# Shaping a helical minibinder against an Actinocrinis STAS domain

The target is a STAS domain-containing protein from Actinocrinis, and the binder is a helical miniprotein of 91 residues.

Target sequence: MPLDPPASADSGPFDCRVVRDDTAAAVLAACGEIDLSTRDRLLAALTSLFSDRRPLLLDLSQVTFIDCSALRVLQTVHRAHDRFAVVAPSPPVQRLLHLAGARVTVYEGPDAALRALATDRPP

Starting binder: PREREEARERVKQLFRQVFETYDSLDGEERSEVIDEFIEELAELFGLTREDFKEMREEFKEIFGAKSLDVFDYLEDMFEYQAERRERRRRR

Modelled complex:
Amino acid sequence: MPLDPPASADSGPFDCRVVRDDTAAAVLAACGEIDLSTRDRLLAALTSLFSDRRPLLLDLSQVTFIDCSALRVLQTVHRAHDRFAVVAPSPPVQRLLHLAGARVTVYEGPDAALRALATDRPP
Amino acid sequence: PREREEARERVKQLFRQVFETYDSLDGEERSEVIDEFIEELAELFGLTREDFKEMREEFKEIFGAKSLDVFDYLEDMFEYQAERRERRRRR
Repeated sequence: MPLDPPASADSGPFDCRVVRDDTAAAVLAACGEIDLSTRDRLLAALTSLFSDRRPLLLDLSQVTFIDCSALRVLQTVHRAHDRFAVVAPSPPVQRLLHLAGARVTVYEGPDAALRALATDRPP
Repeated sequence: PREREEARERVKQLFRQVFETYDSLDGEERSEVIDEFIEELAELFGLTREDFKEMREEFKEIFGAKSLDVFDYLEDMFEYQAERRERRRRR
């Protein structure tokens, strides 16, 4: 019943950009579809920004679809980085996070995230 | 036909199984259960987007508002799959 497509050269649209990378924060913005074909690119980009000296924020406001394989990437990063948060999740992202009860910290935007994560810093 | 009705009953059984245990699971266990549940729903043959729309109100009455999150996500998934099929056709 399911088709066996040829090797897919057409992963869906996906991009991510470092929009801030300084001593106060790292912010990565992703757009398009995050699924099994694109999630490793997202993970690599997030991992390249890991630092224990600043928060890491992932802006998902332009993400049009996310699946559970991508959700597992967010959970992996959440476990690996004490000050990681998702900011401004789009409606599809919000729905999956809510449905799965995912343990990922979420804020409405980067300003709210930075206020919260700066004040929770232990010495 | 008859396969459609059997598939719809299977969906109801899956919802019952998941939502009877969901609240007793921790967040990581919930994520795994939901992942498997969504995959099983996506693999049911014979059910269309319209079939799930028809089930929405019945399942809301049986399982409550949490079931609506499943149907909303299935709509996202159907749209995503339709876009992927359209991209393949444009090649």

All structures and outcomes here come from computation, and no affinity has been measured.

The binder sits mainly on its second and fourth helices. From helix 2, Ser31 hydrogen-bonds to target Gln75 and Ala100, Ile34 rests on target Leu99 and Ala100, and Asp35 pairs with target Arg72. Helix 4 lays Tyr73, Asp76, Met77 and Tyr80 around target Phe65, then reaches the target's acidic Glu33 and Asp35 with Arg87 and Arg84. Helix 1 contributes a hydrogen bond from Tyr22 to the backbone of target Leu99.

Each mutant is made from the reference, the best design so far, and compared with it. Replacements are always in the binder.

## 1. Glu28Asp/Glu83Arg

Glu28, in helix 2, only grazes target Arg103, and Glu83, in helix 4, has no steady partner. Introducing the pair increases predicted affinity, and this mutant becomes the reference.

Asp28 forms a salt bridge with target Arg103, while Arg83 pairs with target Glu33 and hydrogen-bonds to target Thr64. Binder Arg84 loses its bridge to target Asp35. Better charge matching probably explains the gain, though either replacement could be responsible.

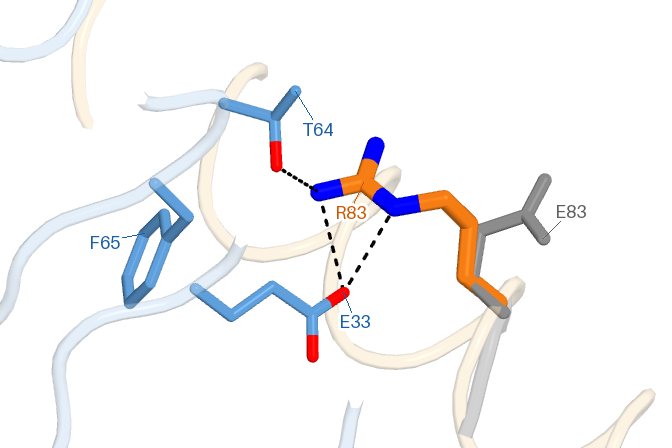
Glu83Arg near target Glu33, Thr64 and Phe65, with the old side chain gray, the new one orange and target residues blue. Dashes in these pictures mark polar contacts in a single prediction; some don't hold up in repeat predictions, and the text doesn't count them.

## 2. Tyr22Phe/Ile38Phe/Val70Ala

All three sit by target Leu99: Tyr22 bonds to its backbone, Ile38 in helix 2 packs against it, and Val70 in helix 4 brushes it. The modelled interface is worse than that of the reference.

All three new side chains pack on target Leu99, but Phe22 has no hydroxyl for the backbone bond, and binder Ser31 lets go of target Gln75. Nonpolar contact may be a poor exchange for those hydrogen bonds.

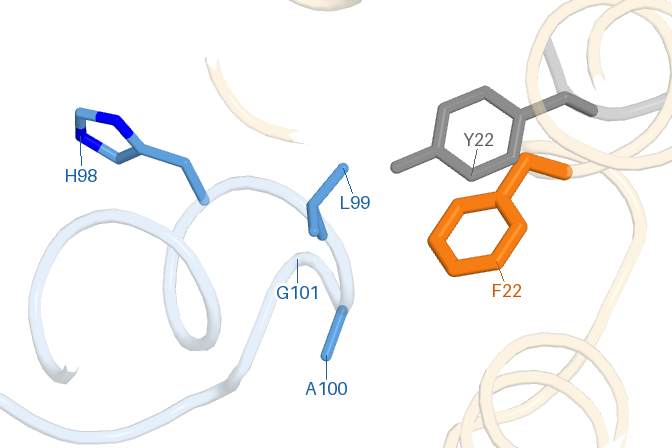
Tyr22Phe beside target His98, Leu99, Ala100 and Gly101.

## 3. Ser24Arg/Tyr73Trp

Ser24, in helix 1, makes no lasting contact. Tyr73 packs on target Phe65 and Leu96 and hydrogen-bonds to the backbone of target Ile66. The prediction is for a much poorer binder.

Arg24 finds no partner either. Trp73 touches target Leu96 and Leu99 but gives up both Phe65 and the backbone bond. I suspect the bulkier indole fits this site badly, although it is not tested alone.

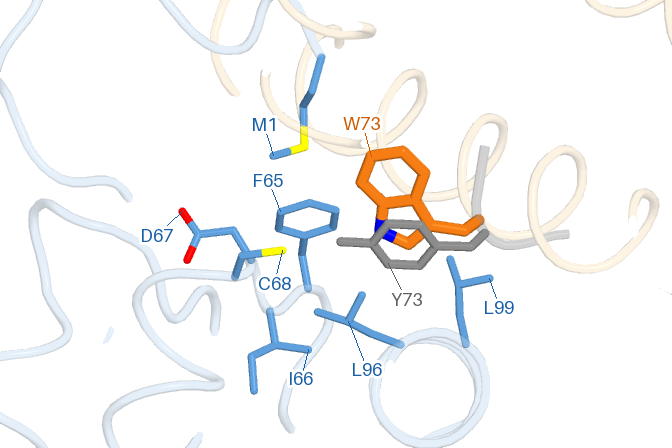
Tyr73Trp among target Phe65, Ile66, Leu96 and Leu99.

## 4. Ser31Ile

Ser31 hydrogen-bonds to target Gln75 and the backbone of target Ala100. Introducing isoleucine raises the computed affinity, and the replacement is carried forward.

Ile31 packs against target Cys68, Leu71, Arg72 and Gln75, and its binder neighbour Glu32 gains a salt bridge to that arginine. This face of the target helix offers nonpolar surface, including the stems of its long polar side chains. Covering it is apparently worth more than the serine's hydrogen bonds.

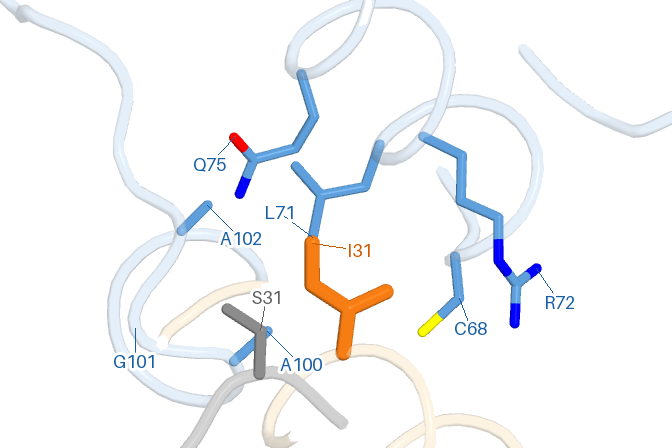
Ser31Ile against target Cys68, Leu71, Arg72 and Gln75.

## 5. Asp76His/Met77Asn

Both residues lie on target Phe65, and Asp76 also touches target Pro92 and pairs with target Arg95. The predicted interface falls far below that of the reference.

The packing partners remain, and His76 bonds to the backbone of target Thr64, but the salt bridge is gone. Binder Tyr22, Asp28 and Asp69 also lose polar contacts. Removing the charge could be costly, as could putting a polar asparagine against an aromatic ring.

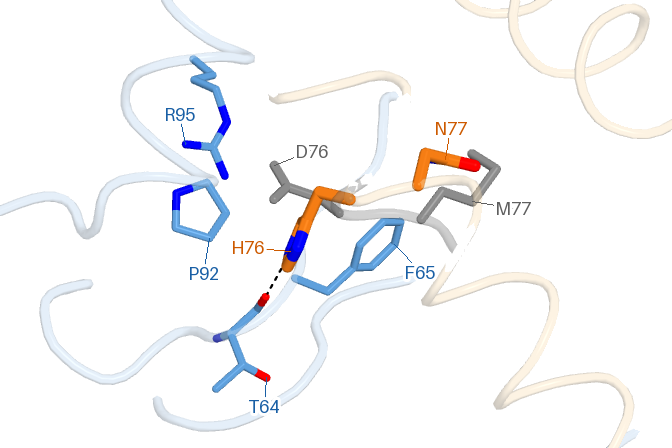
Asp76His/Met77Asn with target Thr64, Phe65, Pro92 and Arg95.

## 6. Glu32Asp/Lys53Glu

Glu32 pairs with target Arg72, while Lys53, in helix 3, has no steady contact. In the model this is probably a neutral change, so the reference stays.

Asp32 keeps the salt bridge and Glu53 remains unengaged. The flexible arginine can presumably accommodate either length of acid.

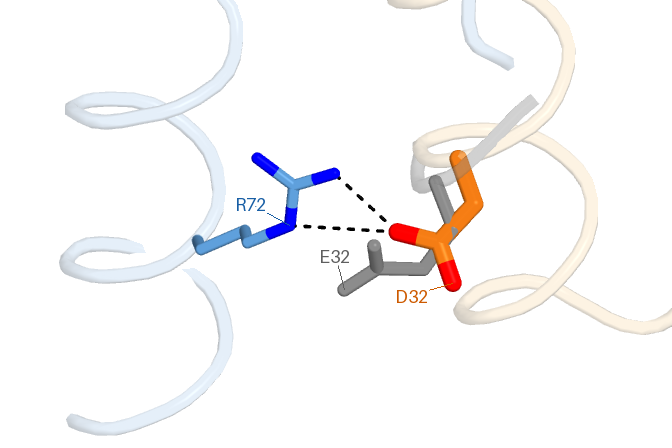
Glu32Asp next to target Arg72.

## 7. Asp26Glu/Tyr73Trp/Tyr80Lys

Asp26, in the loop before helix 2, has no stable partner. Tyr73 lies on target Phe65, Leu96 and Leu99 and bonds to target Ile66. Tyr80 covers target Glu33, Asp35 and Phe65, hydrogen-bonding to the aspartate. Introducing the three replacements sharply lowers predicted affinity.

Yet Glu26 gains a salt bridge to target Arg103, Lys80 gains one to target Asp35, and Trp73 keeps the backbone bond this time. However, Trp73 leaves target Leu99, and binder Asp76 comes off target Phe65. New charge pairs seem unable to compensate for disturbed aromatic packing.

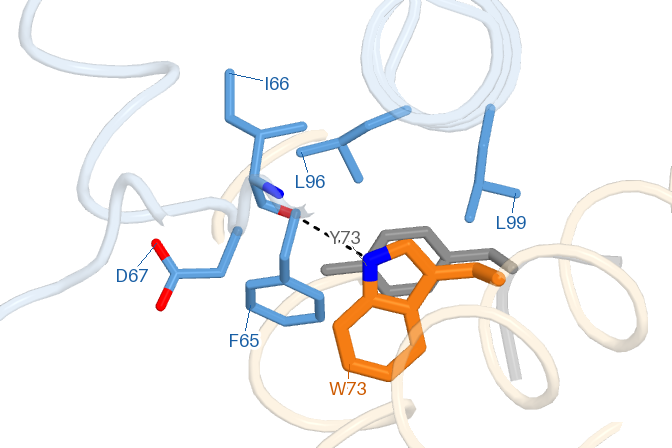
Tyr73Trp with target Phe65, Ile66, Asp67, Leu96 and Leu99.

## 8. Asp28Leu/Arg30Lys/Glu43Asn

In helix 2, Asp28 now pairs with target Arg79, Arg30 skims target Ala100 and Gly101, and Glu43 has no steady contact. The computed interface is about as good as that of the reference, which is kept.

Leu28 packs on target Arg79, Lys30 packs on target Ala100, and Asn43 stays free. The salt bridge at 28 looks dispensable, at least when packing takes its place.

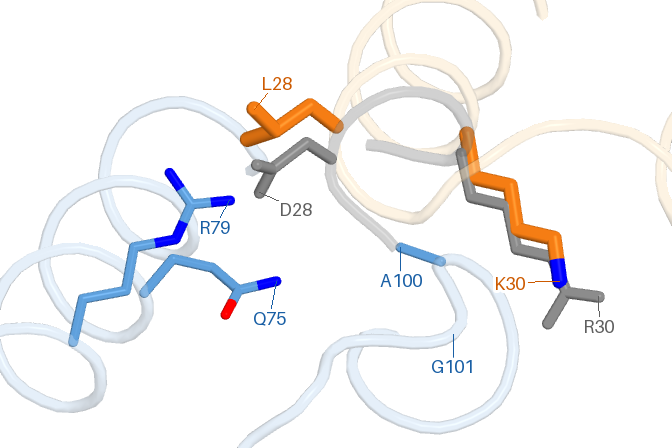
Asp28Leu/Arg30Lys near target Gln75, Arg79, Ala100 and Gly101.

## 9. Arg30Leu

Arg30 has only glancing contact with target Ala100 and Gly101. The mutant is predicted to be a far weaker binder.

Leu30 hardly reaches target Leu99, while binder Tyr22, Ile31 and Asp69 lose contacts with target Gly101, Gln75 and Leu99, respectively. The arginine's own contacts do not explain so large an effect. Since lysine was tolerated, a long, basic side chain may help hold this region in position.

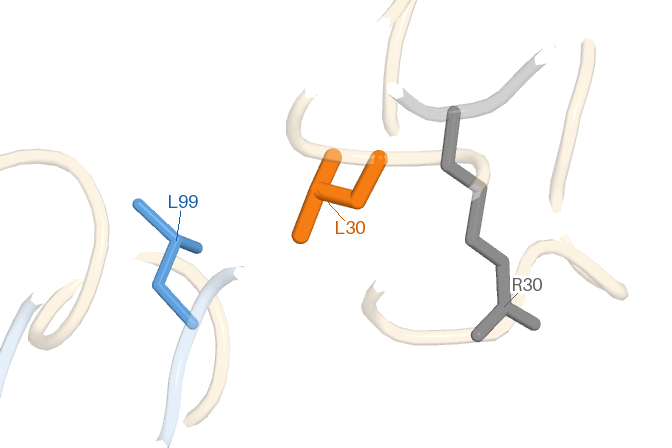
Arg30Leu near target Leu99, with the old binder laid onto the new pose.

## 10. Arg85Ala

Arg85, late in helix 4, has no persistent target contact. Introducing alanine leaves predicted affinity essentially unchanged, and the reference stands.

Ala85 makes no contact either, so this side chain seems to contribute little at this stage.

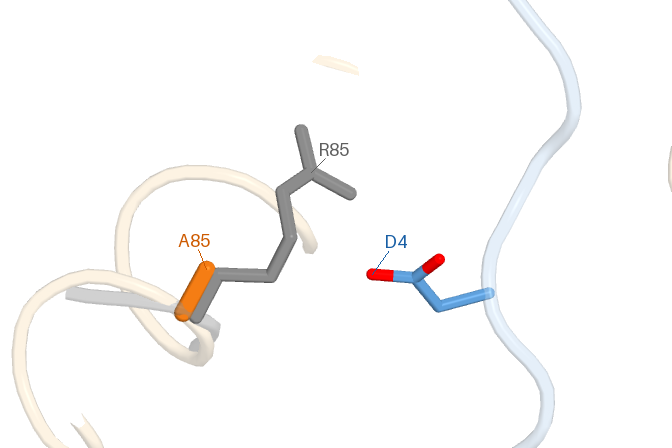
Arg85Ala near target Asp4.

## 11. Tyr22Phe/Asp28Glu/Gln81Tyr

Tyr22 packs on target Leu99 and bonds to the backbone there and at target Gly101. Asp28 pairs with target Arg79, and Gln81, in helix 4, grazes target Asp4. The modelled interface is far worse than that of the reference.

Glu28 keeps its bridge, Tyr81 finds no partner, and Phe22 packs without either hydrogen bond. Binder Glu32 also parts from target Arg72. Both mutants containing Phe22 have lost ground, which suggests the hydroxyl matters, though neither isolates it.

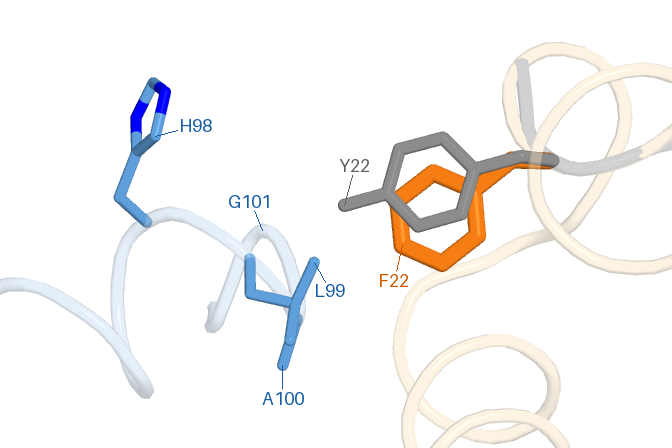
Tyr22Phe alongside target His98, Leu99, Ala100 and Gly101.

## 12. Arg16Glu/Gly27Ser/Lys53Glu

Arg16, in helix 1, and Lys53 have no steady contacts. Gly27, at the start of helix 2, lies loosely by target Gln75, Ala100, Gly101 and Arg103. The model indicates a better binder, and all three replacements enter the reference.

Ser27 hydrogen-bonds to target Gln75 and the backbone of target Ala100 and Gly101, although binder Tyr22 loses its Gly101 bond and its packing on Leu99. A small hydroxyl suits the exposed backbone at the end of a target helix. Neither glutamate engages the target, so serine is the plausible contributor, but effects through overall charge cannot be excluded.

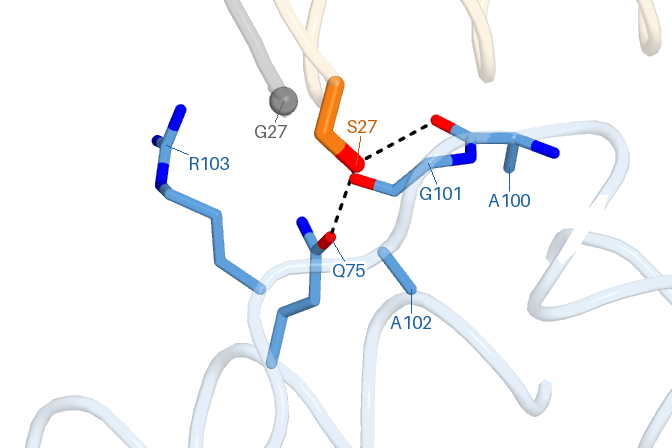
Gly27Ser beside target Gln75, Ala100, Gly101 and Arg103.

## 13. Ile34Leu/Tyr73Phe

Ile34 packs on target Cys68, Leu99 and Ala100, and Tyr73 combines ring packing with its bond to target Ile66. Introducing these two conservative replacements decreases predicted affinity.

Leu34 no longer reaches target Cys68. Phe73 keeps its packing partners but cannot make the hydrogen bond. Either loss could account for the decline.

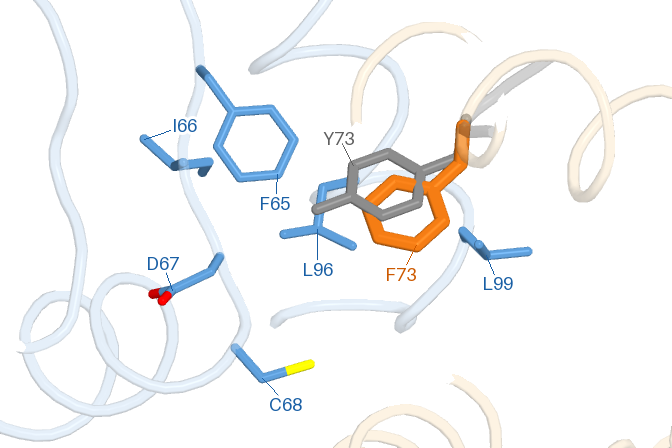
Tyr73Phe among target Phe65, Ile66, Leu96 and Leu99.

## 14. Asp76Leu

Asp76 sits against target Phe65 and Pro92 and forms a salt bridge with target Arg95. The predicted interface is much worse than that of the reference.

The model cannot place this mutant reliably, so there are no new contacts to interpret. Taken with the His76 mutant, this single replacement suggests that the site needs a carboxylate opposite target Arg95, despite its nonpolar neighbours.

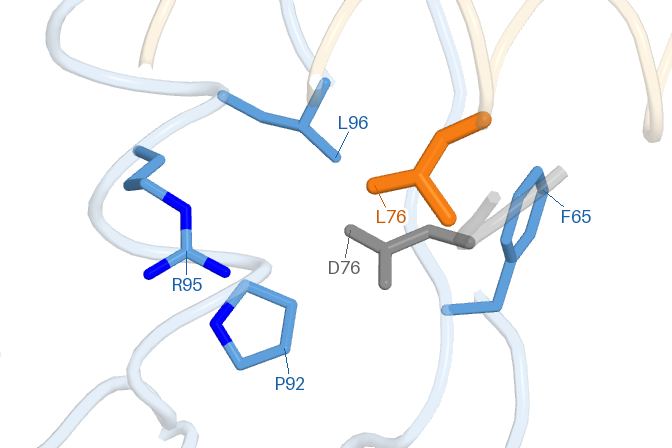
Asp76Leu with target Phe65, Pro92, Arg95 and Leu96.

## 15. Asp26Tyr/Gln81Leu/Arg83Ala

Asp26 brushes target Arg103, Gln81 now packs on target Leu3 and Asp4, and Arg83 pairs with target Glu33. The computed outcome is a much poorer binder.

Tyr26 and Leu81 make no steady contacts, and Ala83 only just reaches target Glu33. The missing salt bridge and the lost hold on the target's N-terminal segment are both reasonable explanations.

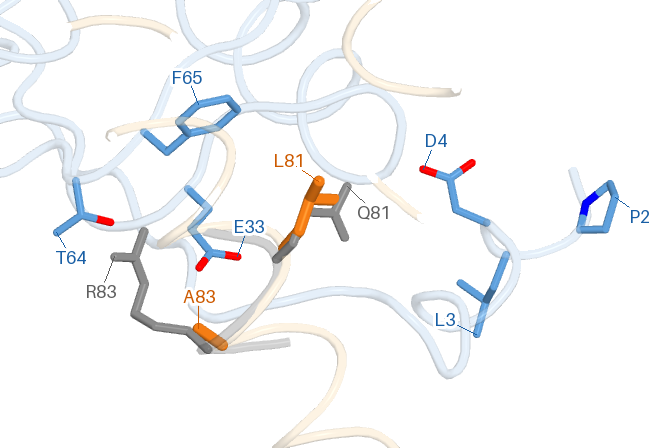
Gln81Leu/Arg83Ala near target Leu3, Asp4, Glu33 and Thr64.

## 16. Tyr73Arg/Arg87Leu

Tyr73 occupies the patch of target Phe65, Leu96 and Leu99, while Arg87 rests on target Pro13 and pairs with target Glu33. Introducing the pair greatly reduces predicted affinity.

No trustworthy binding arrangement emerges. On chemical grounds, one replacement puts a charge on a hydrophobic patch and the other removes an acid's partner, so both may hurt.

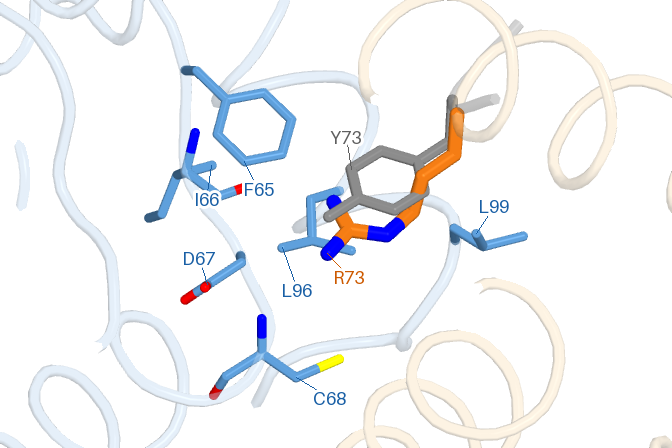
Tyr73Arg near target Phe65, Ile66, Leu96 and Leu99, with the mutant laid onto the earlier design's pose.

## 17. Glu32Lys/Leu47Lys/Asp72Glu

Glu32 pairs with target Arg72. Leu47, in a loop, grazes target Met1 and Pro2, and Asp72, in helix 4, grazes target Arg95. The modelled interface is worse than that of the reference.

Glu72 packs on target Arg95, but Lys47 has no partner, Lys32 largely withdraws from target Arg72, and binder Ser27 loses its backbone bonds. Since aspartate was tolerated at 32, repulsion after charge reversal is a likely contributor.

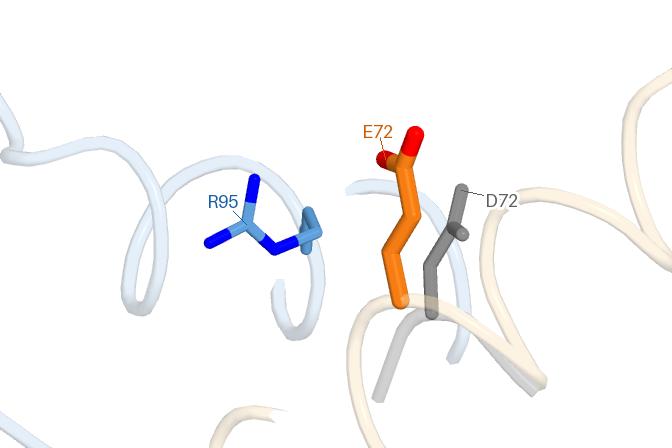
Asp72Glu beside target Arg95.

## 18. Asp69Ser

Asp69, in helix 4, packs on target His98 and hydrogen-bonds to it. The change is predicted to be roughly neutral and is not adopted.

Ser69 makes only light contact with target His98 and Leu99. The hydrogen bond apparently adds little, perhaps because water can satisfy both partners.

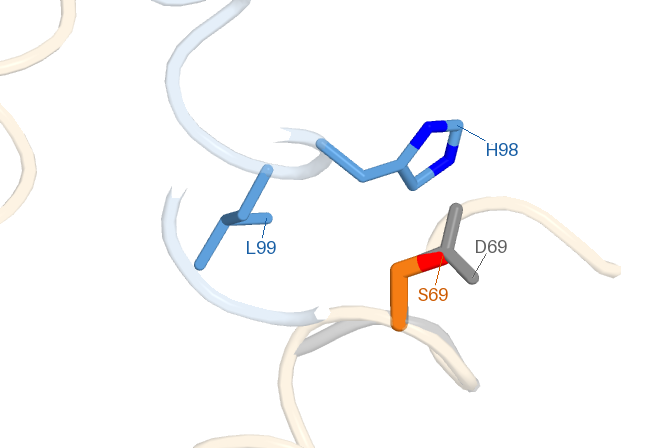
Asp69Ser next to target His98 and Leu99.

## 19. Ile31Lys/Leu41Ile

Ile31 packs on target Cys68, Leu71 and Arg72, and Leu41, further along helix 2, touches target Leu3. Introducing the pair causes a large drop in predicted affinity.

Lys31 reaches the same three residues but brings positive charge beside target Arg72, which loses its bridge to binder Glu32. Ile41 disengages, and binder Ser27 and Arg91 each lose a polar contact. The pattern fits a preference for an uncharged, nonpolar residue at 31, though Ile41 may share the blame.

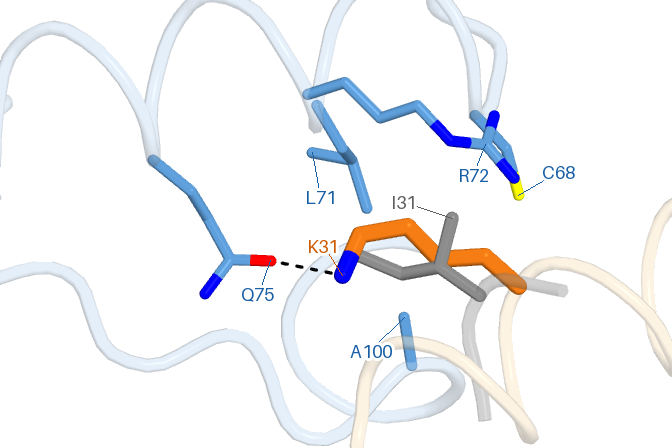
Ile31Lys against target Cys68, Leu71, Arg72 and Gln75.

## What the predictions favor

The best design is mutant 12, carrying Arg16Glu/Gly27Ser/Glu28Asp/Ser31Ile/Lys53Glu/Glu83Arg. Its interface is confidently modelled, and it is predicted to bind far better than the starting design.

Final binder: PREREEARERVKQLFEQVFETYDSLDSDERIEVIDEFIEELAELFGLTREDFEEMREEFKEIFGAKSLDVFDYLEDMFEYQARRRERRRRR

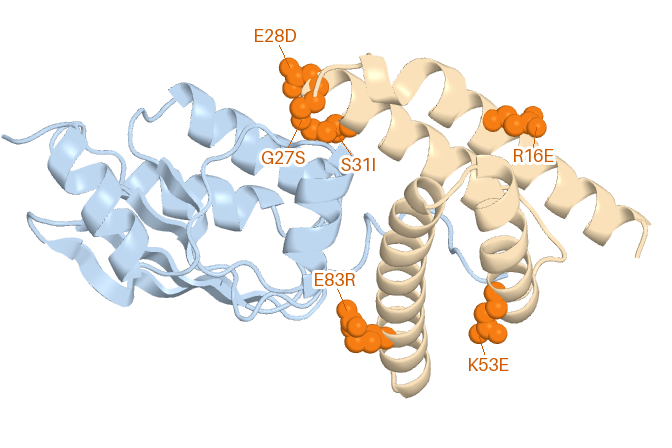
The final complex, with the target pale blue, the binder pale orange and side chains that differ from the start as orange spheres.

On binder helix 4, the predictions favor tyrosine at 73, packing on target Phe65, Leu96 and Leu99 while bonding to the Ile66 backbone, and aspartate at 76 facing target Arg95. Binder Met77 and Tyr80 complete the cover over target Phe65, and arginines at 83 and 87 meet target Glu33.

On helix 2, they favor isoleucine at 31 and 34 around target Cys68, a small hydrogen-bonding residue at 27, a long basic one at 30, and an acid at 32 for target Arg72. In helix 1, tyrosine at 22 supplies a backbone bond that phenylalanine cannot. Binder positions 28, 69 and 85 appear more forgiving.

The clearest things to avoid are leucine at 30 or 76, each tested alone. Evidence from combined replacements also argues against positive charge at 31 or 32, and against exchanging the tyrosines at 22, 73 or 80, even where the substitute keeps much of the packing or offers a new salt bridge.